# Designing a minibinder for a Fic family protein

The target is a Fic family protein from the Terrabacteria group.

Target sequence: MGGSTTTKPNDVSVAMASLIGKYENKETFSFEDIIEFHYNFEIIHSFHDGNGRVGRLIAFIECLRHGIVPFTIDESIKLFYYRELKEWKNEKGYLIDTCLAGHDKYKKLMGIFEINYSW

Starting binder: SDLLEVLILLSFFEDAAEDPNDPEGLKSLYKELKEYLKEYLQDANEDAFDAVVIAILQEAMSKDDGKTLKKLLKQIPKELRQ

A model of the two together, with the target as the first chain:
């Protein structure tokens, strides 16, 4: 996951601390900044056999914190999402576009529960 | 950092959401997560916490449709969701 690149087990906590530090030092955040953080998180975290759940949840919460409409990746777009994580170094637009489409998935999910998703 | 704390709590909540035999554990972790996210999200409206809970349940139940997620969410008392 995260393409063919993984972080060694002994280096994961150091890499994660560095990533979070760089992210928290930014003064402004765009949707693309959050997706870039998400990609880098998945590269570091993928060594721990996760299916990317925690990284996607962090991105969801970060969208909410920054007043950006969140996205979800449901089963209908998940294969595109995984493929596009692998393609990030070649073309960032693919993952960004799928996460934008994930906004519609978020709206549908919240509609099932009648949650107000206007902000 | 605050983000590391959210990461740790999400890991515990995700595990608890996958265990339907321990509804009191889910209730307790939801309360703790809400308290941390309240400070972390600041000015977020109260629907943000429900949205996070639903997103967690979706990730935990990746094979299930929204009916299963809605059933699990109903196990959390309404007063804790607000």
């Amino acid at each position: 996951m995260g393409g063919s690149t993984t972080t060694k087990p002994n280096d994961v906590s150091v890499a994660m601390a560095s990533l979070i530090g760089k992210y928290e030092n930014k003064e402004t955040f765009s949707f693309e900044d959050i997706i870039e953080f998400h990609y880098n998180f998945e590269i570091i975290h993928s060594f721990h056999d996760g299916n990317g759940r925690v990284g996607r949840l962090i991105a969801f919460i970060e969208c909410l914190r920054h007043g950006i409409v969140p996205f979800t990746i449901d089963e209908s777009i998940k294969l595109f999402y995984y493929r596009e994580l692998k393609e990030w170094k070649n073309e960032k637009g693919y993952l960004i576009d799928t996460c934008l489409a994930g906004h519609d998935k978020y709206k549908k999910l919240m509609g099932i529960f009648e949650i107000n998703y206007s902000w | 950092s605050d983000l590391l704390e959210v990461l740790i709590l999400l890991s515990f909540f995700e595990d608890a959401a996958e265990d339907p035999n321990d509804p009191e554990g889910l209730k307790s972790l939801y309360k703790e997560l809400k308290e941390y996210l309240k400070e972390y999200l600041q000015d977020a409206n109260e629907d943000a916490f429900d949205a996070v809970v639903i997103a967690i349940l979706q990730e935990a139940m990746s094979k299930d449709d929204g009916k299963t997620l809605k059933k699990l969410l109903k196990q959390i008392p309404k007063e804790l969701r607000q």

All structures and binding outcomes here are computed predictions, and none has been measured.

## Step 1: Leu3 to Glu, Asp47 to Asn

Q: The binder's Leu3 nestles among the target's Ile20, Tyr23, Phe37, Ile58 and Glu62, while its Asp47 rests on the target's Ile115 and Asn116. Do these swaps make it less sticky?

A: Yes, far less sticky in the prediction, so the starting design remains the current lead. No reliable bound arrangement emerges. A charge in Leu3's mostly oily pocket is a likely cause, though Asn47 may contribute.

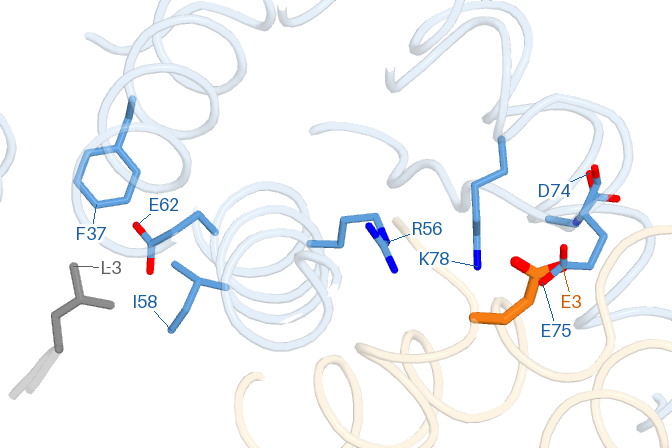
Leu3 to Glu, overlaid on the earlier pose near the target's Phe37, Ile58 and Glu62, with the old side chain gray, the new one orange and target residues blue. Dashes in these pictures mark polar contacts in a single prediction; the discussion ignores those that don't recur across predictions.

## Step 2: Ser1 to Met, Ser62 to Asn

Q: Ser1 hydrogen-bonds to the target's Glu24, and Ser62 grazes the target's Glu75. Might this variant be expected to bind more poorly?

A: Yes, much poorer binding is expected, and both swaps are dropped. The model finds no convincing placement for the binder. Methionine lacks serine's hydrogen-bonding hydroxyl, which may matter, but neither swap is tested alone.

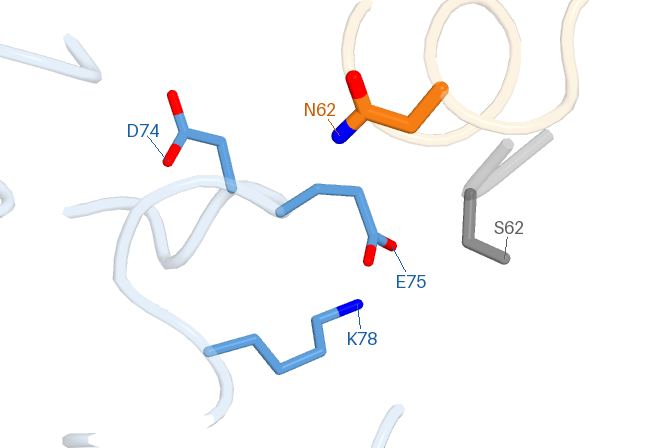
Ser62 to Asn, overlaid on the earlier pose beside the target's Asp74, Glu75 and Lys78.

## Step 3: Leu7 to Ile, Ala55 to Tyr

Q: Leu7, in the binder's first helix, touches the target's Phe41. Ala55, in the third, touches the target's Phe60. Should I expect these swaps to leave binding intact, or change it?

A: They change predicted binding for the better, and both enter the current lead. Ile7 adds the target's Ile20 and Ile58 to its contacts, and Tyr55 adds the target's Leu57 and Thr72. Either or both may help by covering more hydrophobic surface.

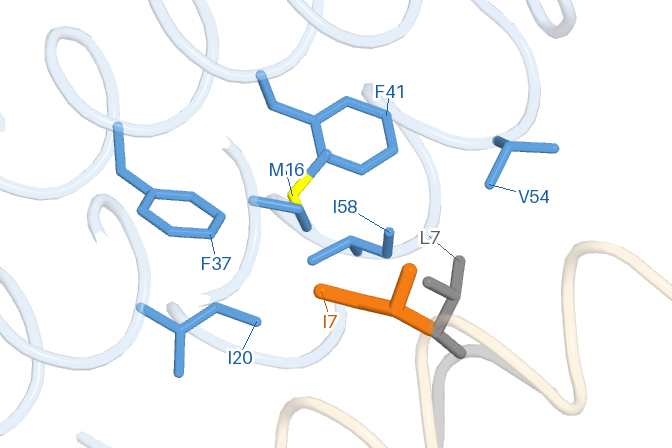
Leu7 to Ile among the target's Ile20, Phe41 and Ile58.

## Step 4: Ala51 to Phe, Thr68 to Ser

Q: Ala51 sits against the target's Phe60, and Thr68 makes no lasting target contact. Is this variant a stronger binder than the current lead?

A: No, it is predicted to be far weaker and is discarded. Phe51 also reaches the target's Tyr106, Ile115 and Tyr117, but the binder's Asp47 and Ile54 lose contacts. The ring may crowd its neighbours, although Ser68 cannot be ruled out.

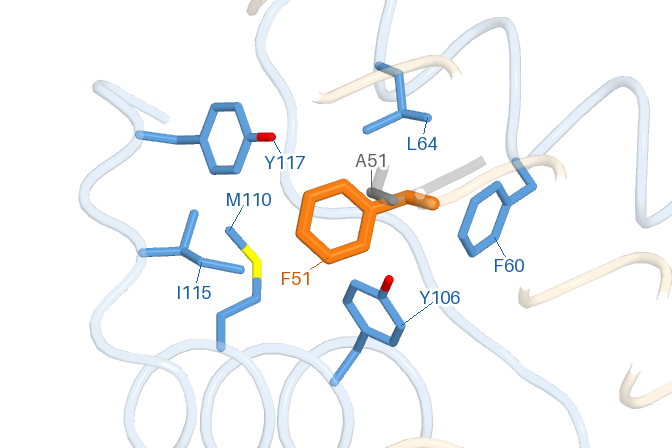
Ala51 to Phe near the target's Phe60, Tyr106, Ile115 and Tyr117.

## Step 5: Ala60 to Leu, Lys70 to Glu

Q: Neither Ala60 nor Lys70 touches the target steadily in the current lead. Would this variant outcompete it?

A: Yes, the prediction suggests it would, and both swaps are kept. Leu60 only brushes the target's Arg53, and Glu70 has no steady partner, so the contacts do not explain the gain.

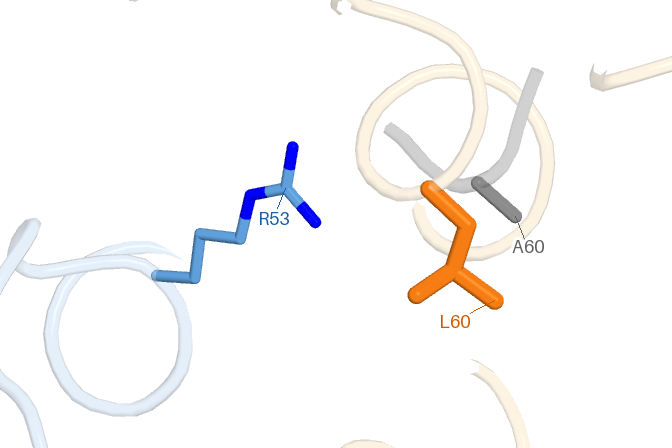
Ala60 to Leu beside the target's Arg53.

## Step 6: Ala51 to Phe

Q: Ala51 still touches the target's Phe60. With this swap alone, how should the variant rank against the current lead?

A: Far below it in predicted binding, so alanine stays. Phe51 leaves the target's Phe60 for its Tyr106, Leu109, Met110 and Ile115, while the binder's Asp47 and Ile54 again lose contacts. The ring is enough to do the damage, probably by wedging the third helix out of place.

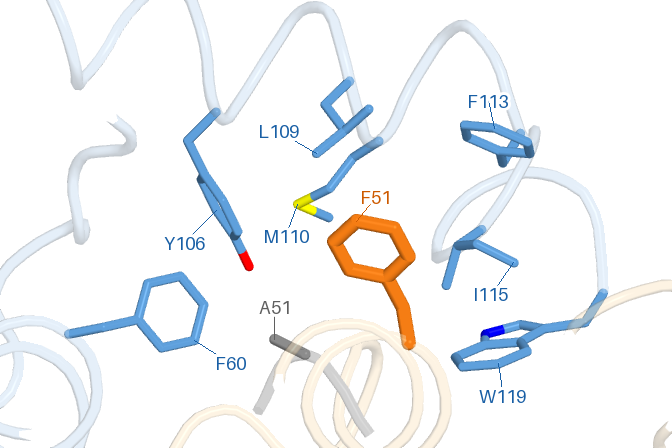
Ala51 to Phe among the target's Tyr106, Leu109, Met110 and Ile115.

## Step 7: Ser1 to Asp, Leu37 to Ile

Q: Ser1 hydrogen-bonds to the target's Glu24, and Leu37 skims the target's Ile61. Does the binder become less sticky with these swaps?

A: Yes, it is modelled as less sticky, and neither is kept. Ile37 makes the same faint contact, while Asp1 puts a negative charge beside the target's Glu24. Trading a hydrogen bond for repulsion is the likelier cause.

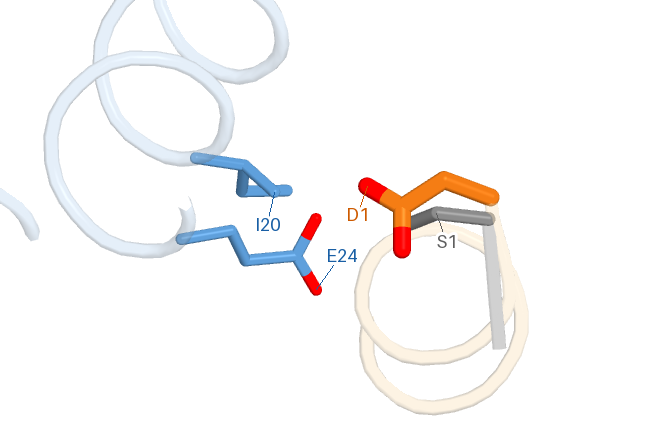
Ser1 to Asp near the target's Ile20 and Glu24.

## Step 8: Asp47 to Glu, Glu59 to His

Q: Asp47 touches the target's Ile115 and hydrogen-bonds to the backbone of its Asn116. Glu59 lies against the target's Arg53 and forms a salt bridge with its Arg56. Might this variant bind more poorly?

A: Yes, far poorer binding is expected, and the current lead stands. The binder shifts, leaving Glu47 only grazing the target's Asn116 and His59 its Arg53. Losing a polar anchor at either end of the third helix could be responsible.

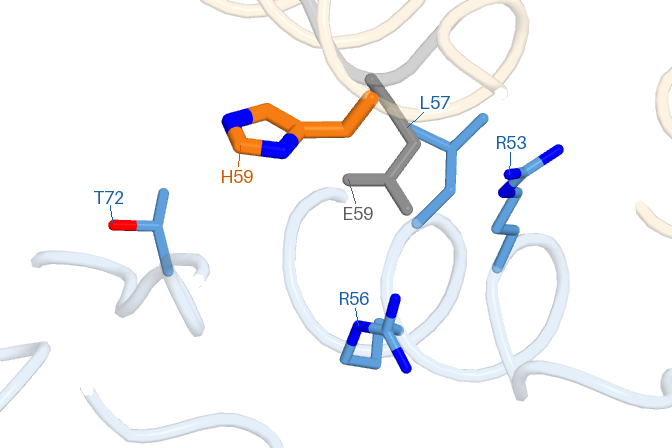
Glu59 to His near the target's Arg53, Arg56 and Leu57.

## Step 9: Ala48 to Phe

Q: Ala48 rests on the target's Leu64. Should I expect this swap to leave binding intact, or change it?

A: It changes predicted binding greatly for the worse and is dropped. Phe48 keeps that contact and adds the target's Tyr117, but the binder's Ala51, Ile54 and Gln58 each lose a partner. The ring probably props the helix away from the surface.

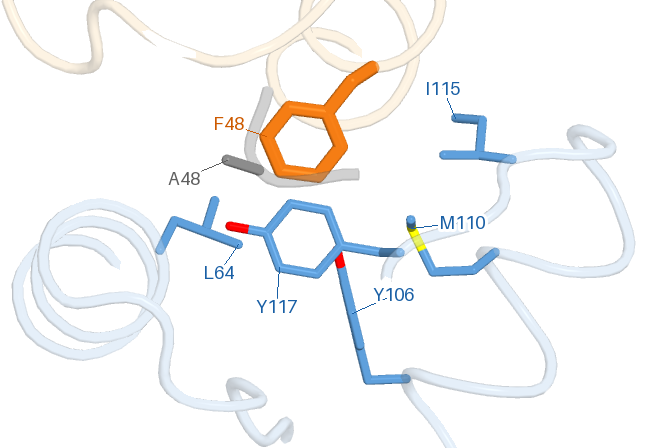
Ala48 to Phe near the target's Leu64 and Tyr117, with the old binder overlaid on the new pose.

## Step 10: Tyr40 to Leu, Glu59 to Ala

Q: Tyr40, in the second helix, lies on the target's Ile61 and Arg65 and hydrogen-bonds to its Glu62 and Arg65. Glu59 pairs with the target's Arg56. Is this variant stronger than the current lead?

A: No, it is computed to be much weaker, with no trustworthy bound structure, and is set aside. Leucine cannot make tyrosine's side-chain hydrogen bonds, and alanine cannot form a salt bridge. Either loss might explain the result.

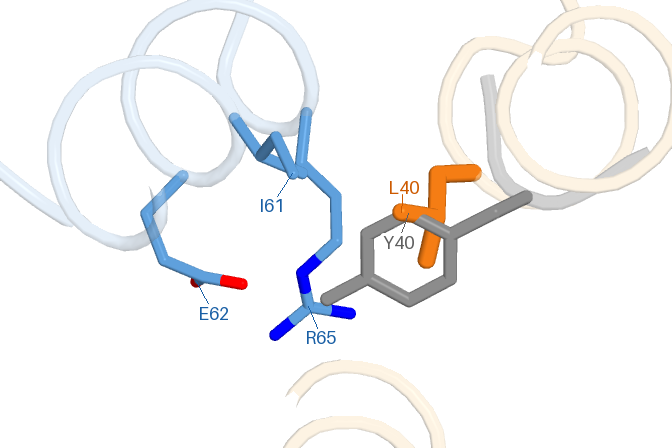
Tyr40 to Leu beside the target's Ile61, Glu62 and Arg65.

## Step 11: Glu18 to Arg

Q: Glu18, in a binder loop, forms a salt bridge with the target's Arg53. Would this variant outcompete the current lead?

A: No, it is predicted to lose by a wide margin, so glutamate stays. Arg18 brings a positive charge near the target's Arg53, and the binder shifts, losing contacts as far away as its own Ser1. Repulsion plausibly drives the move.

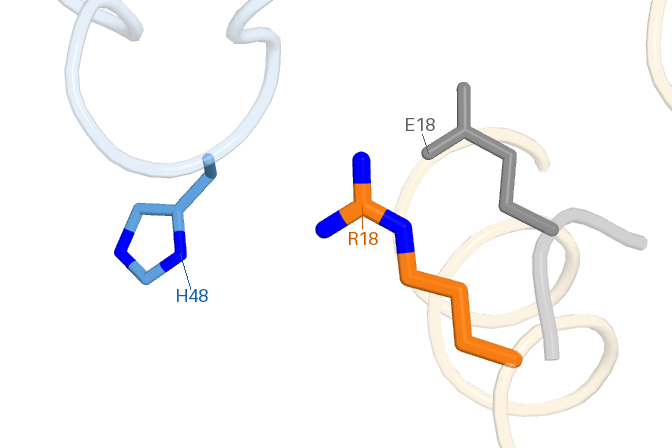
Glu18 to Arg with the target's His48, showing the old binder overlaid on the new pose.

## Step 12: Val52 to Ala

Q: Val52 presses on the target's Phe60 and Ile61. How should this variant rank against the current lead?

A: Above it in predicted binding, and it becomes the current lead. Ala52 only lightly touches the target's Phe60 and Leu64. The binder's Gln58 gains the target's Phe113, and its Glu59 regains a backbone hydrogen bond with the target's Arg53. A smaller side chain may let the helix settle better, even though the binder's Glu18 loses its salt bridge and its Ile54 loses some packing.

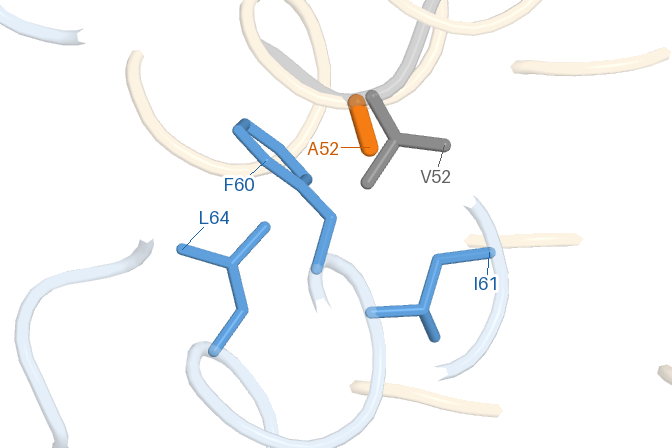
Val52 to Ala beside the target's Phe60, Ile61 and Leu64.

## Step 13: Glu14 to Gln, Thr68 to Ser

Q: Glu14 forms a salt bridge with the target's Arg53 and touches its Val54. Thr68 has no regular target partner. Do these swaps make the binder less sticky?

A: Yes, less sticky according to the model, and both are dropped. Gln14 still touches the target's Val54 but, being neutral, loses the salt bridge. That is the likelier cause, since Ser68 also has no regular partner.

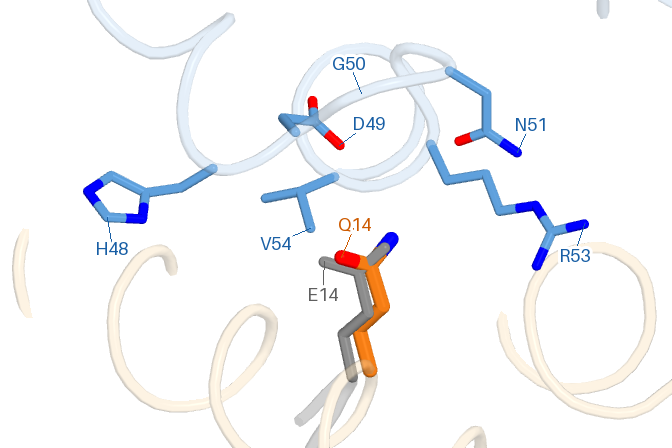
Glu14 to Gln near the target's Arg53 and Val54.

## Step 14: Ala48 to Phe, Lys67 to Glu

Q: Ala48 touches the target's Leu64, while Lys67 makes no steady contact. Might this variant be expected to bind more poorly?

A: Yes, far poorer binding is expected, and the current lead is unchanged. The binder shifts, and Phe48 moves onto the target's Met110, Ile115 and Tyr117, while Glu67 remains unpartnered. As in step 9, the ring seems too bulky.

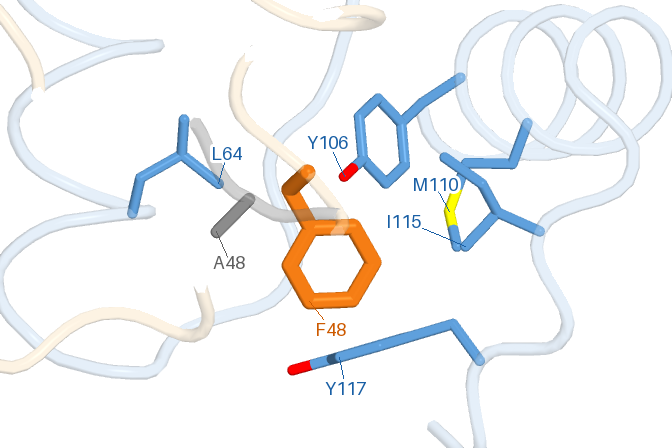
Ala48 to Phe near the target's Leu64, Met110, Ile115 and Tyr117.

## Step 15: Ala51 to Phe

Q: With alanine now at binder position 52, Ala51 touches the target's Phe60 and Met110. Should I expect this swap to leave binding intact, or change it?

A: Predicted binding becomes much worse, and the swap is dropped. Phe51 meets the target's Tyr106, Leu109, Met110, Phe113 and Ile115, but the binder's Ile7, Glu14 and Asp47 lose contacts. Shrinking the neighbour apparently does not make room for the ring.

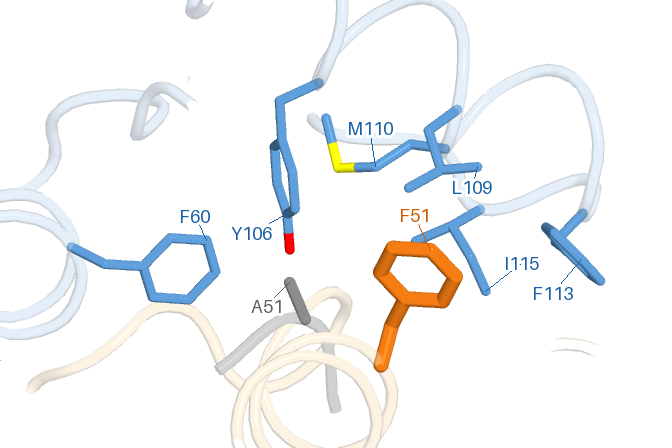
Ala51 to Phe among the target's Tyr106, Leu109, Met110, Phe113 and Ile115.

## Step 16: Glu14 to Asp, Lys74 to Arg

Q: Glu14 pairs with the target's Arg53 and touches its Val54. Lys74, in the fourth helix, lies across the target's Ile112 and Phe113. Is this variant stronger than the current lead?

A: No, it is predicted to be weaker, so neither swap stays. Asp14 retains glutamate's contacts but sits near the target's negative Asp49, and Arg74 holds no steady contact. Repulsion, lost packing or both could account for the decline.

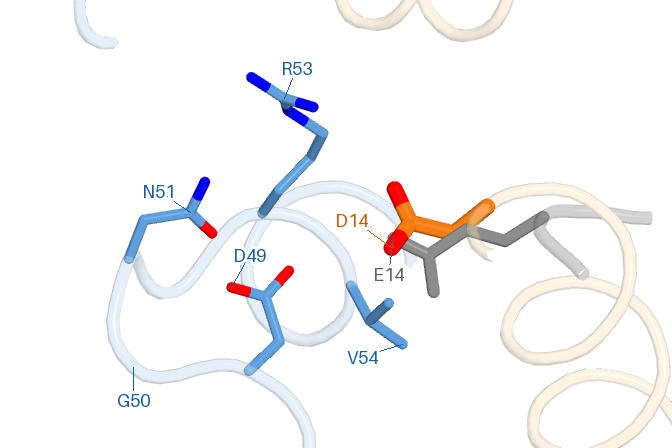
Glu14 to Asp near the target's Asp49, Arg53 and Val54.

## Step 17: Leu3 to Ile, Glu59 to Ala

Q: Leu3 touches the target's Ile20, Tyr23, Glu24, Phe37 and Glu62. Glu59 makes a backbone hydrogen bond with the target's Arg53, pairs with its Arg56 and touches its Leu57. Would this variant outcompete the current lead?

A: No, it is predicted to lose heavily and is discarded. Ile3 preserves leucine's contacts and adds a backbone hydrogen bond with the target's Glu24, whereas Ala59 keeps only the target's Leu57. Suspicion falls on losing Glu59, though that swap is never tested alone.

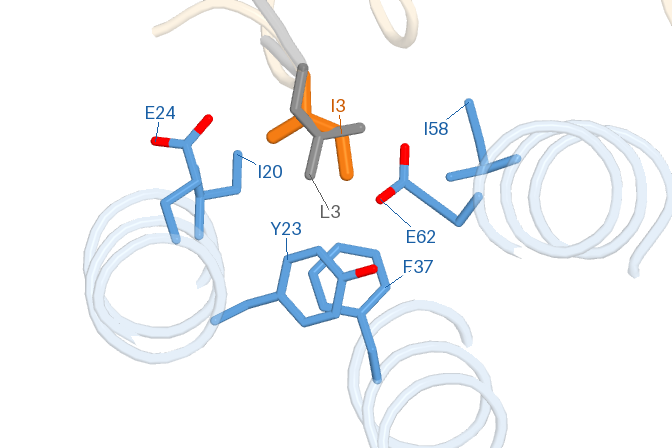
Leu3 to Ile among the target's Ile20, Tyr23, Glu24, Phe37 and Glu62.

## The final design

The best design comes from step 12 and is predicted to bind far better than the start, with a confidently modelled interface. It carries Leu7 to Ile, Val52 to Ala, Ala55 to Tyr, Ala60 to Leu and Lys70 to Glu.

Final binder: SDLLEVIILLSFFEDAAEDPNDPEGLKSLYKELKEYLKEYLQDANEDAFDAAVIYILQELMSKDDGKTLEKLLKQIPKELRQ

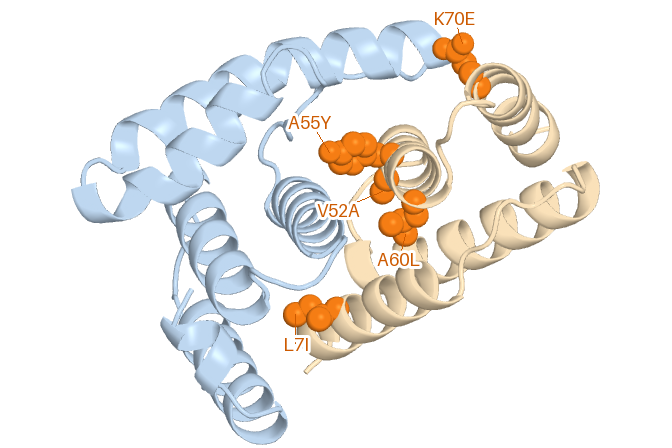
The final complex, with the target pale blue, the binder pale orange and side chains that differ from the start as orange spheres.

## What this target wants from a binder

The predictions favor hydrophobic side chains at binder positions 3 and 7, facing the target's Ile20, Phe37 and Phe41, and tyrosine at 55, over the target's Leu57 and Phe60. They favor alanine at binder positions 48, 51 and 52. Phenylalanine at 48 or 51 touches more of the target yet consistently lowers predicted binding.

Around this core, they favor glutamate at binder positions 14 and 59, facing the target's Arg53 and Arg56. They also favor keeping the binder's Ser1 and Tyr40 for hydrogen bonds, and its Asp47 and Lys74 against the target's stretch from Ile112 to Asn116. These preferences are less certain because they come from paired swaps.

They disfavor charge in the pocket around binder position 3, a positive residue near the target's Arg53, and negative residues close to its Glu24 or Asp49.